Nanobody mutations against a JAB domain-containing protein

The target is a JAB domain-containing protein from Coprococcus, and the binder is a nanobody. Each chain is numbered sequentially as shown.

Target sequence: MNILKDIYGQIISTIGSVLPETGGVLGIKDGIICAYYFDSSGKCDSNTYKPDTDNVNRVISEWEKQDIQFVGVVHSHEEKQPALSYADIVYAQAIMKANDMERILFPLVVIGNKARFIMYMVDRCGDVTAEEITLI
Starting nanobody: EVQLVESGGGLVQPGGSLRLSCTTSTSIYHIESMGWYRQAPGKQRELVASIWRSGSTGYADSMKGRFTISRDNARNTVFLEMNNLTTEDTAVYYCNAWKRVGVYEVDFYWGQGTQVTVSS

Structure prediction before any mutation:
């Protein structure tokens, strides 16, 4: 999975550098993750990331004008929760259904003294795999 | 070990300006990103601005147009120019740096913070 170095850097400097849970959305073009929007108006309510749907949908529409496709959601967890929760998987499945996707990227930034970036992928069955990333 | 020292905070009236500085002292210069974060009383720490090794910059939406991050590589110093300040900008401002220590891992470094108070 190819991701631009600047996109990776933006994710770490936003989501990775503040308390969980925060999140954003990812765009892909020509097989390269090349777009990221940090949902700074998203809310942590009851220990869950809740996107600002109006802002996110606006950004996705702007991406489509540039042939950039929405490909996934990135968010953060505390170090004690280094994997996607059941609630995360259900949310990923809902997004796939709403967007007619076969699979979705659902990367996780695990935040402790260090940050770890894990590129999870979720399919329609709720099966989770970790993908290898390449910074280009 | 990267050590970060902030300066330039203080008391300013609404509409005023401040310039914050952050200097690395005895640290390795291969830093992927430096940036400014702030924490107001009773709130979580939030990104203000960051500058990456490439020279690319990023800003929180509420800071765009008012705040400018810049860097002087010869002096190992990052600056935050803050203009048109309001009482909502009152916070402790922290300098941050991070570097990659593996494909999937990042080390963070934080300064002790500098107080900015906007009050009439």
């Amino acid at each position: 999975m190819n991701i631009l170095k600047d996109i990776y850097g933006q994710i770490i400097s936003t989501i990775g550098s503040v308390l969980p849970e925060t999140g954003g959305v990812l765009g892909i073009k020509d097989g390269i993750i090349c777009a990221y929007y940090f949902d700074s108006s998203g809310k942590c309510d009851s220990n869950t990331y809740k996107p600002d749907t109006d802002n996110v949908n606006r950004v996705i529409s702007e991406w489509e004008k540039q042939d950039i496709q929405f490909v996934g959601v990135v968010h953060s967890h505390e170090e004690k929760q280094p994997a996607l929760s059941y609630a995360d998987i259900v949310y990923a499945q809902a997004i796939m259904k709403a967007n007619d996707m076969e699979r979705i990227l659902f990367p996780l930034v695990v935040i402790g003294n260090k940050a770890r970036f894990i590129m999870y992928m979720v399919d329609r069955c709720g099966d989770v795999t970790a993908e290898e990333i390449t910074l280009i | 070990e990267v050590q970060l020292v902030e300066s330039g905070g203080g008391l300013v009236q609404p509409g005023g300006s401040l310039r914050l500085s952050c200097t690395t002292s005895t640290s390795i210069y291969h830093i992927e990103s430096m940036g400014w974060y702030r924490q107001a009383p009773g709130k979580q720490r939030e990104l203000v601005a960051s500058i990456w090794r490439s020279g690319s910059t990023g800003y929180a939406d509420s800071m765009k147009g008012r705040f400018t991050i810049s860097r002087d590589n010869a002096r190992n110093t990052v600056f935050l120019e803050m203009n048109n300040l309001t009482t909502e900008d009152t916070a402790v401002y922290y300098c941050n740096a991070w570097k990659r220590v593996g494909v999937y891992e990042v080390d963070f470094y934080w300064g002790q913070g500098t107080q900015v108070t906007v009050s009439s």

The structures and the effects described here are all computed, not measured: they are plausible expectations from a structural model that no experiment has checked.

1. What happens when S54D+V106K is made in the starting design, changing one residue in CDR2 and one in CDR3?
Result: The pair is predicted to be deleterious, so the starting design remains the running best. Before the change, binder Ser54 hydrogen-bonds to target Asp6, while binder Val106 rests against target Ile12 and pairs backbone to backbone with target Ala115. With both mutations the model settles on no reliable placement, so the new contacts cannot be read. A plausible reason is charge: Asp54 would bring a negative group towards the negative Asp6, and Lys106 would bring a charge to oily Ile12. The two effects cannot be separated here.

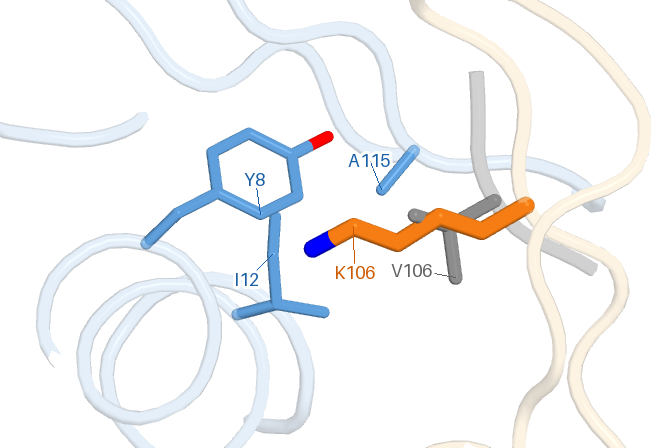
Close-up of V106K laid onto the earlier design's pose, with the old side chain in gray, the new one in orange and target residues Tyr8, Ile12 and Ala115 in blue. Throughout, dashed lines are the polar contacts of just the one model drawn; the text goes by what most predictions agree on, which may be fewer bonds.

2. How does the starting design respond to S50N+V103L, a polar swap in CDR2 joined to a slightly larger oily residue in CDR3?
Result: This version ranks worse than the running best, and neither mutation is kept. In the starting design both positions touch the target only lightly, binder Ser50 near target Ser13 and binder Val103 near target Tyr8 and Ile133. The variant again has no placement the model is sure of, so there are no dependable new contacts to compare. Both replacements are chemically mild, and the contacts do not explain the drop or show which mutation is responsible.

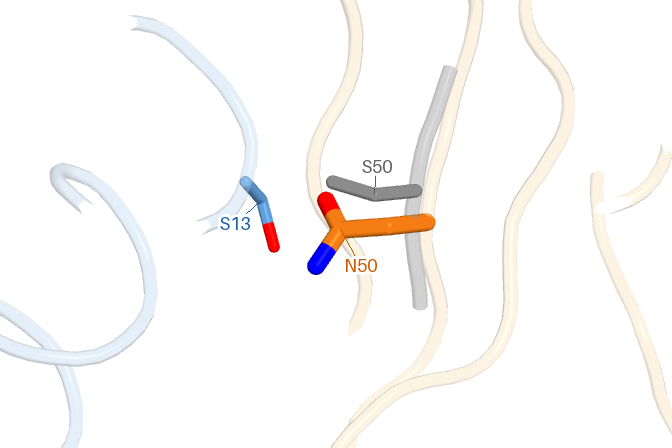
Close-up of S50N, with target residue Ser13 drawn.

3. Can W52L, which replaces a large CDR2 aromatic with a smaller oily side chain, be accommodated?
Result: W52L is predicted to be beneficial and is carried forward in the new running best. Trp52 of the binder lies against target Gly9, Gln10 and Ser13, and its side chain hydrogen-bonds to Ser13 and to the backbone of Gly9. Leu52 gives up those hydrogen bonds and touches only target Asp6 and Gly9. Elsewhere, the side chain of binder Tyr104 gains a hydrogen bond to the backbone of target Ile133. On balance the local contacts shrink, so they do not account for the predicted gain.

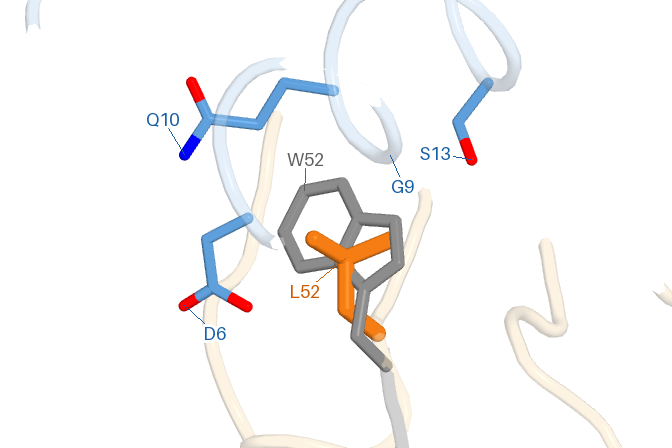
Close-up of W52L, with target residues Asp6, Gly9, Gln10 and Ser13 drawn.

4. With Leu52 in place, what does S50Q+F108I do, lengthening a polar side chain in CDR2 and replacing an aromatic ring in CDR3?
Result: Predicted binding is strongly reduced, and the running best stays as it was. Gln50 actually does more than Ser50 did, since it now hydrogen-bonds to target Ser13 and rests against it. Position 108 goes the other way. Phe108 covers target Ile12, Gly16, Ser17, Lys114 and Ala115, whereas Ile108 keeps only Ala115. Binder Gln44 also loses its contact with target Leu19, and binder Tyr104 loses its hydrogen bond to the backbone of Ile133. The loss of a broad aromatic surface at 108 probably matters, although the pair was not tested separately.

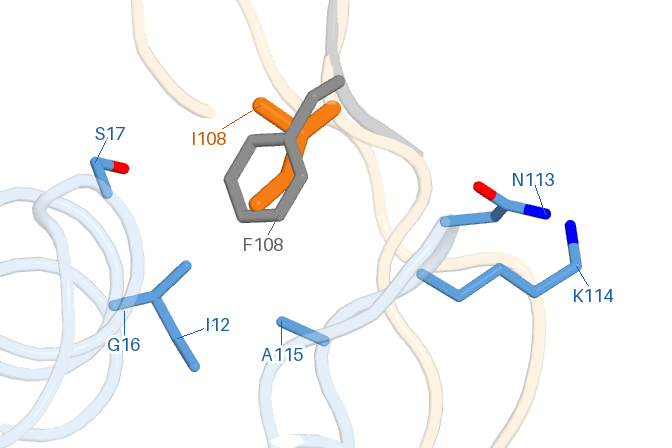
Close-up of F108I, with target residues Ile12, Gly16, Ser17, Asn113, Lys114 and Ala115 drawn.

5. What is the effect of Y104T+V106W, which removes one aromatic from CDR3 and adds another two residues along?
Result: The pair is predicted to boost binding by a large margin, and both mutations join the running best. Thr104 keeps the backbone pairing with target Phe117 and the contact with target Ile133, losing only the side chain's hydrogen bond to the backbone of Ile133. Trp106 keeps the backbone pairing with target Ala115 and the contact with Ile12, then adds both packing and a hydrogen bond to target Tyr8. Binder Arg45 and Asn96 each gain a hydrogen bond at target Ser17, Arg45 to its backbone, and Leu52 now reaches Gln10. There are costs: binder Trp98 loses its contact with Gly9 and its hydrogen bond to Ser13, and Phe108 leaves Ile12. The larger aromatic at 106 is a likely contributor, but the two mutations were made together.

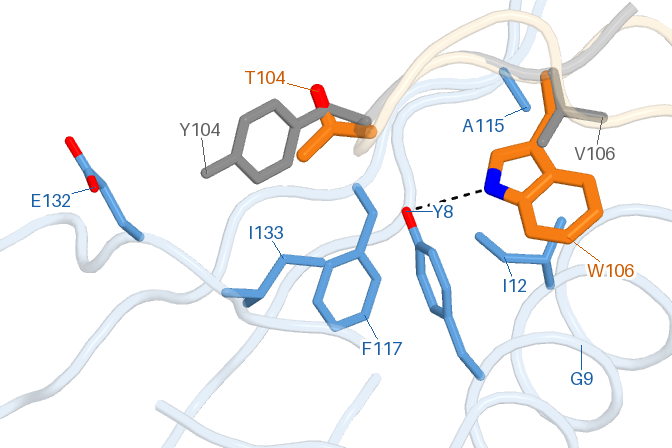
Close-up of Y104T and V106W, with target residues Tyr8, Gly9, Ile12, Ala115, Phe117, Glu132 and Ile133 drawn.

6. Does W98F+V103L, a smaller aromatic and a larger aliphatic side chain in CDR3, suit the design now?
Result: It ranks better, and both mutations are carried forward. Trp98 packs against target Ile12, Ser13, Gly16, Ser17 and Ala115 and hydrogen-bonds to Ser17. Phe98 keeps all of that packing except Ala115, and has no hydrogen bond. Leu103 retains the backbone hydrogen bond to target Tyr8 and the contact with Ile133, and extends to target Leu135. Around them, binder Ser50 gains a hydrogen bond to Ser13, binder Asp61 gains one to target Ser40, and Phe108 now touches Ser17. Binder Ser33 loses its hydrogen bond to Ser13, and binder Tyr37 loses its contacts with Ser17. Leucine's extra oily reach may help, but the gain belongs to the pair.

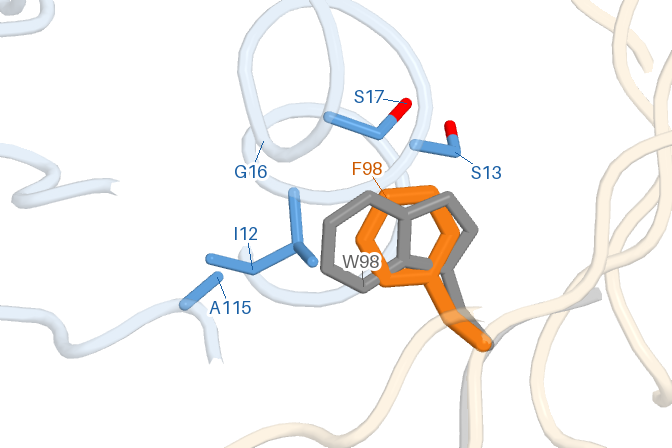
Close-up of W98F, with target residues Ile12, Ser13, Gly16, Ser17 and Ala115 drawn.

7. What if S33D places a negative charge in CDR1?
Result: S33D is predicted to be strongly deleterious and is not kept. Binder Ser33 makes only slight contact with target Ser13. In the variant the whole pose changes, and Asp33 ends up making equally slight contact with target Tyr8 and Leu135. A charged group gains little from such weak contact with a mostly non-polar surface, which may be part of the problem. Because the binder has moved, a residue-by-residue comparison can say little more.

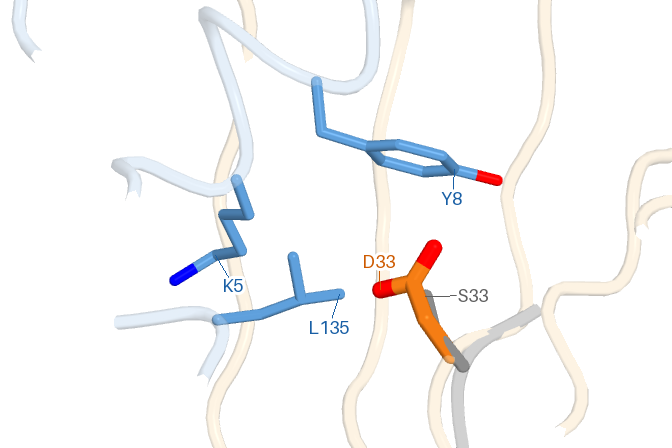
Close-up of S33D, with the old binder laid onto the new pose and target residues Lys5, Tyr8 and Leu135 drawn.

8. Is R100F, an aromatic in place of a positive charge in CDR3, a good exchange?
Result: R100F scores far below the running best, which is unchanged. The outcome is surprising if only position 100 is considered: binder Arg100 scarcely contacts target Tyr8 and Leu135, while Phe100 packs properly against Tyr8. The losses are at its neighbors. Trp106 gives up its hydrogen bond to Tyr8, though it gains contact with Ala115, and Phe98 no longer reaches Gly16 or Ser17. Tyr37 recovers its contacts with Ser17. One inference is that the new ring competes with Trp106 for the same tyrosine.

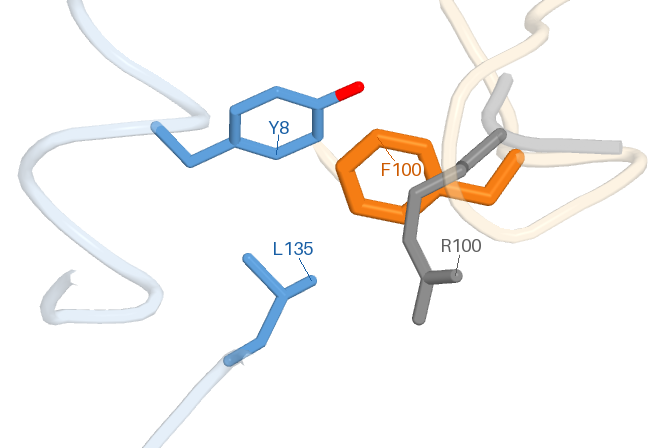
Close-up of R100F, with target residues Tyr8 and Leu135 drawn.

9. What does F98Y do, adding a hydroxyl group to the CDR3 aromatic?
Result: Predicted binding is essentially unchanged, and Phe98 stays in the running best. Tyr98 keeps every packing contact of Phe98, with target Ile12, Ser13, Gly16 and Ser17. It also adds hydrogen bonds to the Ser17 side chain and to the backbones of Ile12 and Ser17. These extra bonds bring no predicted advantage, perhaps because a polar hydroxyl must give up water to form them.

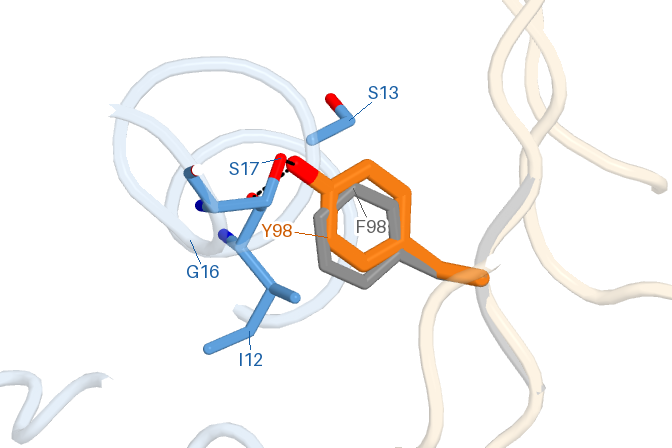
Close-up of F98Y, with target residues Ile12, Ser13, Gly16 and Ser17 drawn.

10. Can two oily CDR3 residues be made more polar at once, as in F98H+L103N?
Result: The double mutant is predicted to be neutral, and neither mutation is adopted. His98 still rests against target Ile12, Ser13 and Ser17, loses Gly16, and gains hydrogen bonds to Ser17 and to the backbone of Ile12. Asn103 keeps the backbone hydrogen bond to target Tyr8. Its side chain trades the packing on Ile133 and Leu135 for a hydrogen bond to the backbone of Ile133. New polar contacts appear to offset lost oily ones, though opposite effects at the two positions could also cancel.

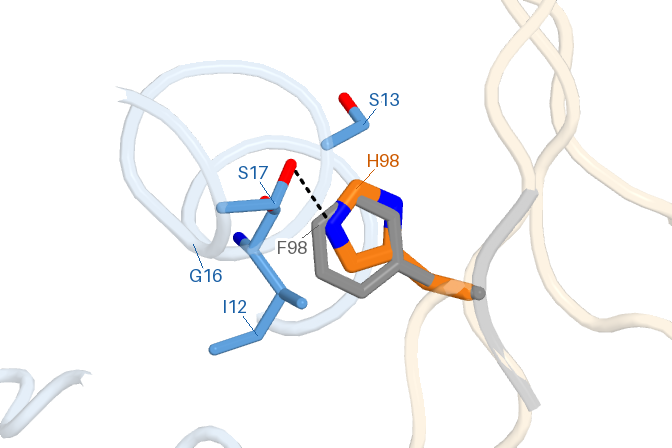
Close-up of F98H, with target residues Ile12, Ser13, Gly16 and Ser17 drawn.

11. How does L52Q+D107V fare, with a polar residue entering CDR2 and a charge leaving CDR3?
Result: It ranks about level with the running best, which is retained. Gln52 keeps the contacts of Leu52 with target Asp6 and Gly9 and adds Gln10. Val107 cannot form the salt bridge that binder Asp107 makes with target Lys114, but it still lies against that lysine. Binder Arg100 moves into contact with Tyr8, while binder Glu105 loses target Arg116. The lost charge pair may be balanced by the gains elsewhere, but the combined test cannot show this.

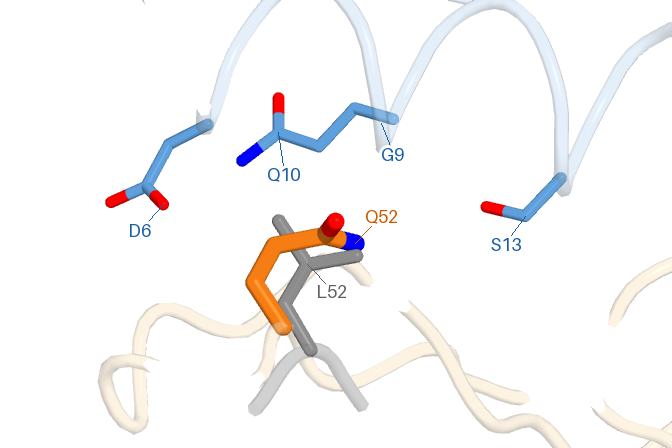
Close-up of L52Q, with target residues Asp6, Gly9, Gln10 and Ser13 drawn.

12. Does F108Y, which keeps the CDR3 ring and adds a hydroxyl, make a difference?
Result: No clear one; the mutation is predicted to be neutral and Phe108 remains. Tyr108 holds on to target Ser17, Ile111, Lys114 and Ala115. It loses contact with Asn113 but hydrogen-bonds to the backbone of Gly112. The ring and most of its contacts survive, which fits the small effect.

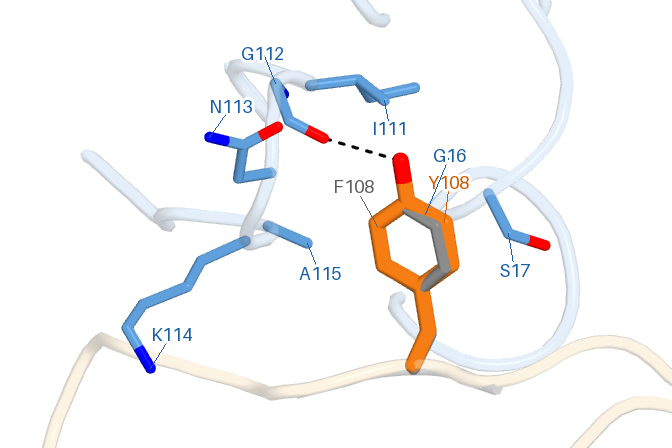
Close-up of F108Y, with target residues Gly16, Ser17, Ile111, Gly112, Asn113, Lys114 and Ala115 drawn.

13. Would a smaller aromatic serve at position 106, as in W106Y?
Result: W106Y is predicted to diminish binding severely, so Trp106 stays. Tyr106 still packs on target Tyr8 and Ile12 and keeps the backbone pairing with Ala115, but the hydrogen bond to Tyr8 is gone. Nearby, Leu103 loses its contact with Ile133, while Tyr37 gains a hydrogen bond to Ser17. The smaller ring and the missing hydrogen bond are the likeliest causes.

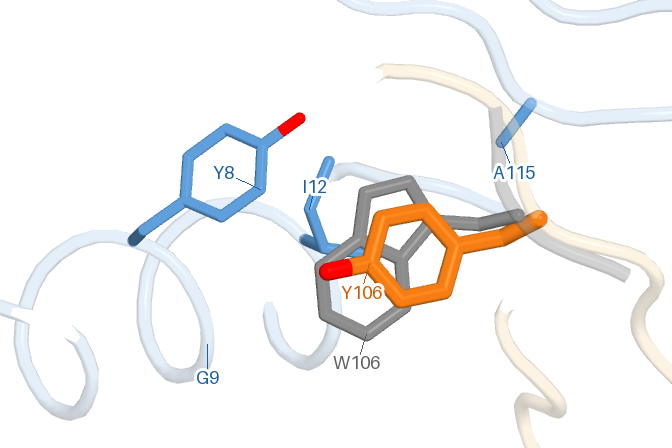
Close-up of W106Y, with target residues Tyr8, Gly9, Ile12 and Ala115 drawn.

14. What follows from R100I, an aliphatic replacement for the CDR3 arginine?
Result: The variant ranks far worse and is dropped. Arg100 makes only slight contact with target Tyr8 and Leu135, and with Ile100 the model no longer commits to a placement. Such light contacts do not explain so large a loss. The change does remove a positive charge, as R100F does, which hints that the charge itself matters.

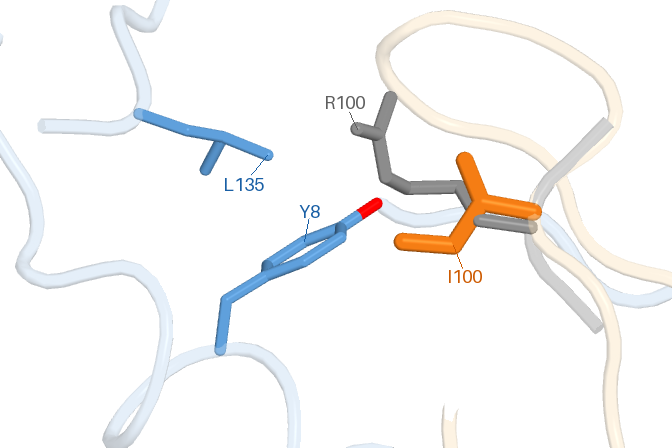
Close-up of R100I, with target residues Tyr8 and Leu135 drawn.

15. What does S54R+R100L do, adding a positive charge in CDR2 while removing one from CDR3?
Result: Predicted binding is again reduced by a wide margin, and the running best is unaltered. Ser54 hydrogen-bonds to target Asp6, and an arginine there might be expected to attract that acid. The model nevertheless finds no dependable pose, so no such contact can be claimed. Losing Arg100 is a probable contributor, given the two single replacements already tried there, but the share due to Arg54 is unknown.

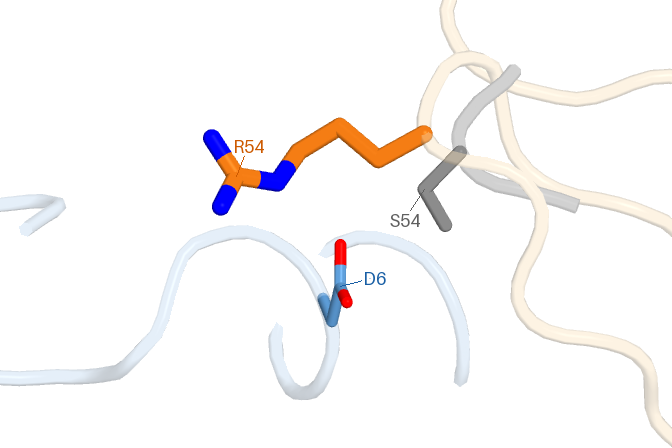
Close-up of S54R, with target residue Asp6 drawn.

16. Finally, how does S56K+F98L perform, with a longer charged side chain in CDR2 and a non-aromatic one in CDR3?
Result: It scores below the running best, and neither mutation is kept. Binder Ser56 hydrogen-bonds to target Gln10; Lys56 loses that bond but packs on Asp6 and Gln10. Leu98 keeps target Ile12 and Ser13 but loses Gly16 and Ser17. The missing aromatic surface at 98 may be to blame, although the pair leaves this open.

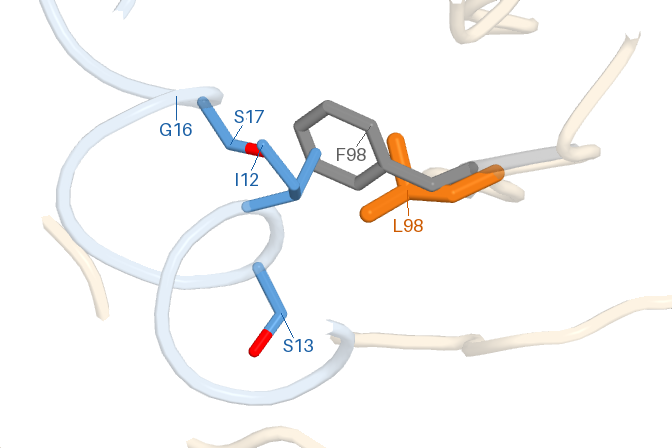
Close-up of F98L, with target residues Ile12, Ser13, Gly16 and Ser17 drawn.

The overall best is the design reached in step 6, which carries W52L, W98F, V103L, Y104T and V106W and is predicted to rank far above the start.

Final nanobody: EVQLVESGGGLVQPGGSLRLSCTTSTSIYHIESMGWYRQAPGKQRELVASILRSGSTGYADSMKGRFTISRDNARNTVFLEMNNLTTEDTAVYYCNAFKRVGLTEWDFYWGQGTQVTVSS

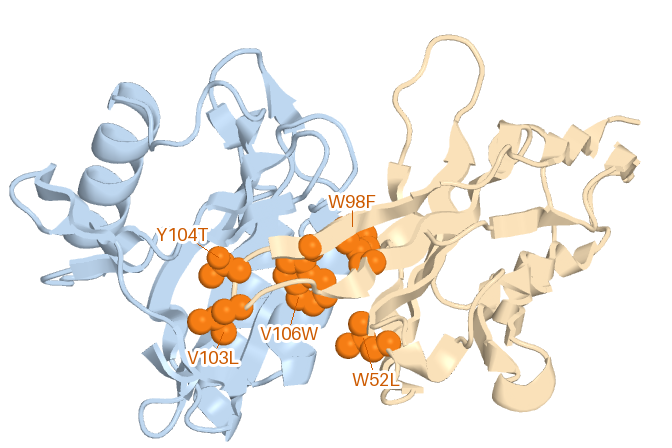
The whole final complex, with the target in pale blue, the binder in pale orange and the side chains that differ from the start as orange spheres.

What does this target want from a binder? The predictions favor a CDR3 rich in aromatic and oily side chains, held by backbone pairing with target Ala115 and Phe117. Position 106 wants tryptophan, which covers Tyr8 and Ile12 and hydrogen-bonds to Tyr8; tyrosine is too little, and lysine fared badly in a pair. Position 108 wants an aromatic ring, with phenylalanine and tyrosine about equal and isoleucine part of a poor pair. Position 98 also suits a ring: phenylalanine and tyrosine rank alike, histidine is tolerated alongside L103N, and leucine came with a loss.

Arg100 is best left alone, since phenylalanine and isoleucine each cost a great deal, even though its contacts do not show why. At 103, leucine belongs to a winning pair and asparagine to a neutral one, but the same leucine also appears in a losing pair in the starting design, so its value may depend on its surroundings. Thr104 is sufficient beside Trp106.

In CDR2, Leu52 improves on tryptophan, and glutamine is tolerated there in combination. Small polar serines suit positions 50, 54 and 56, near target Ser13, Asp6 and Gln10; every replacement tried there came in a losing pair, so the caution is provisional. In CDR1, a negative charge at 33 is best avoided. The salt bridge from Asp107 to Lys114 looks useful but not essential, as its loss was neutral in company with L52Q.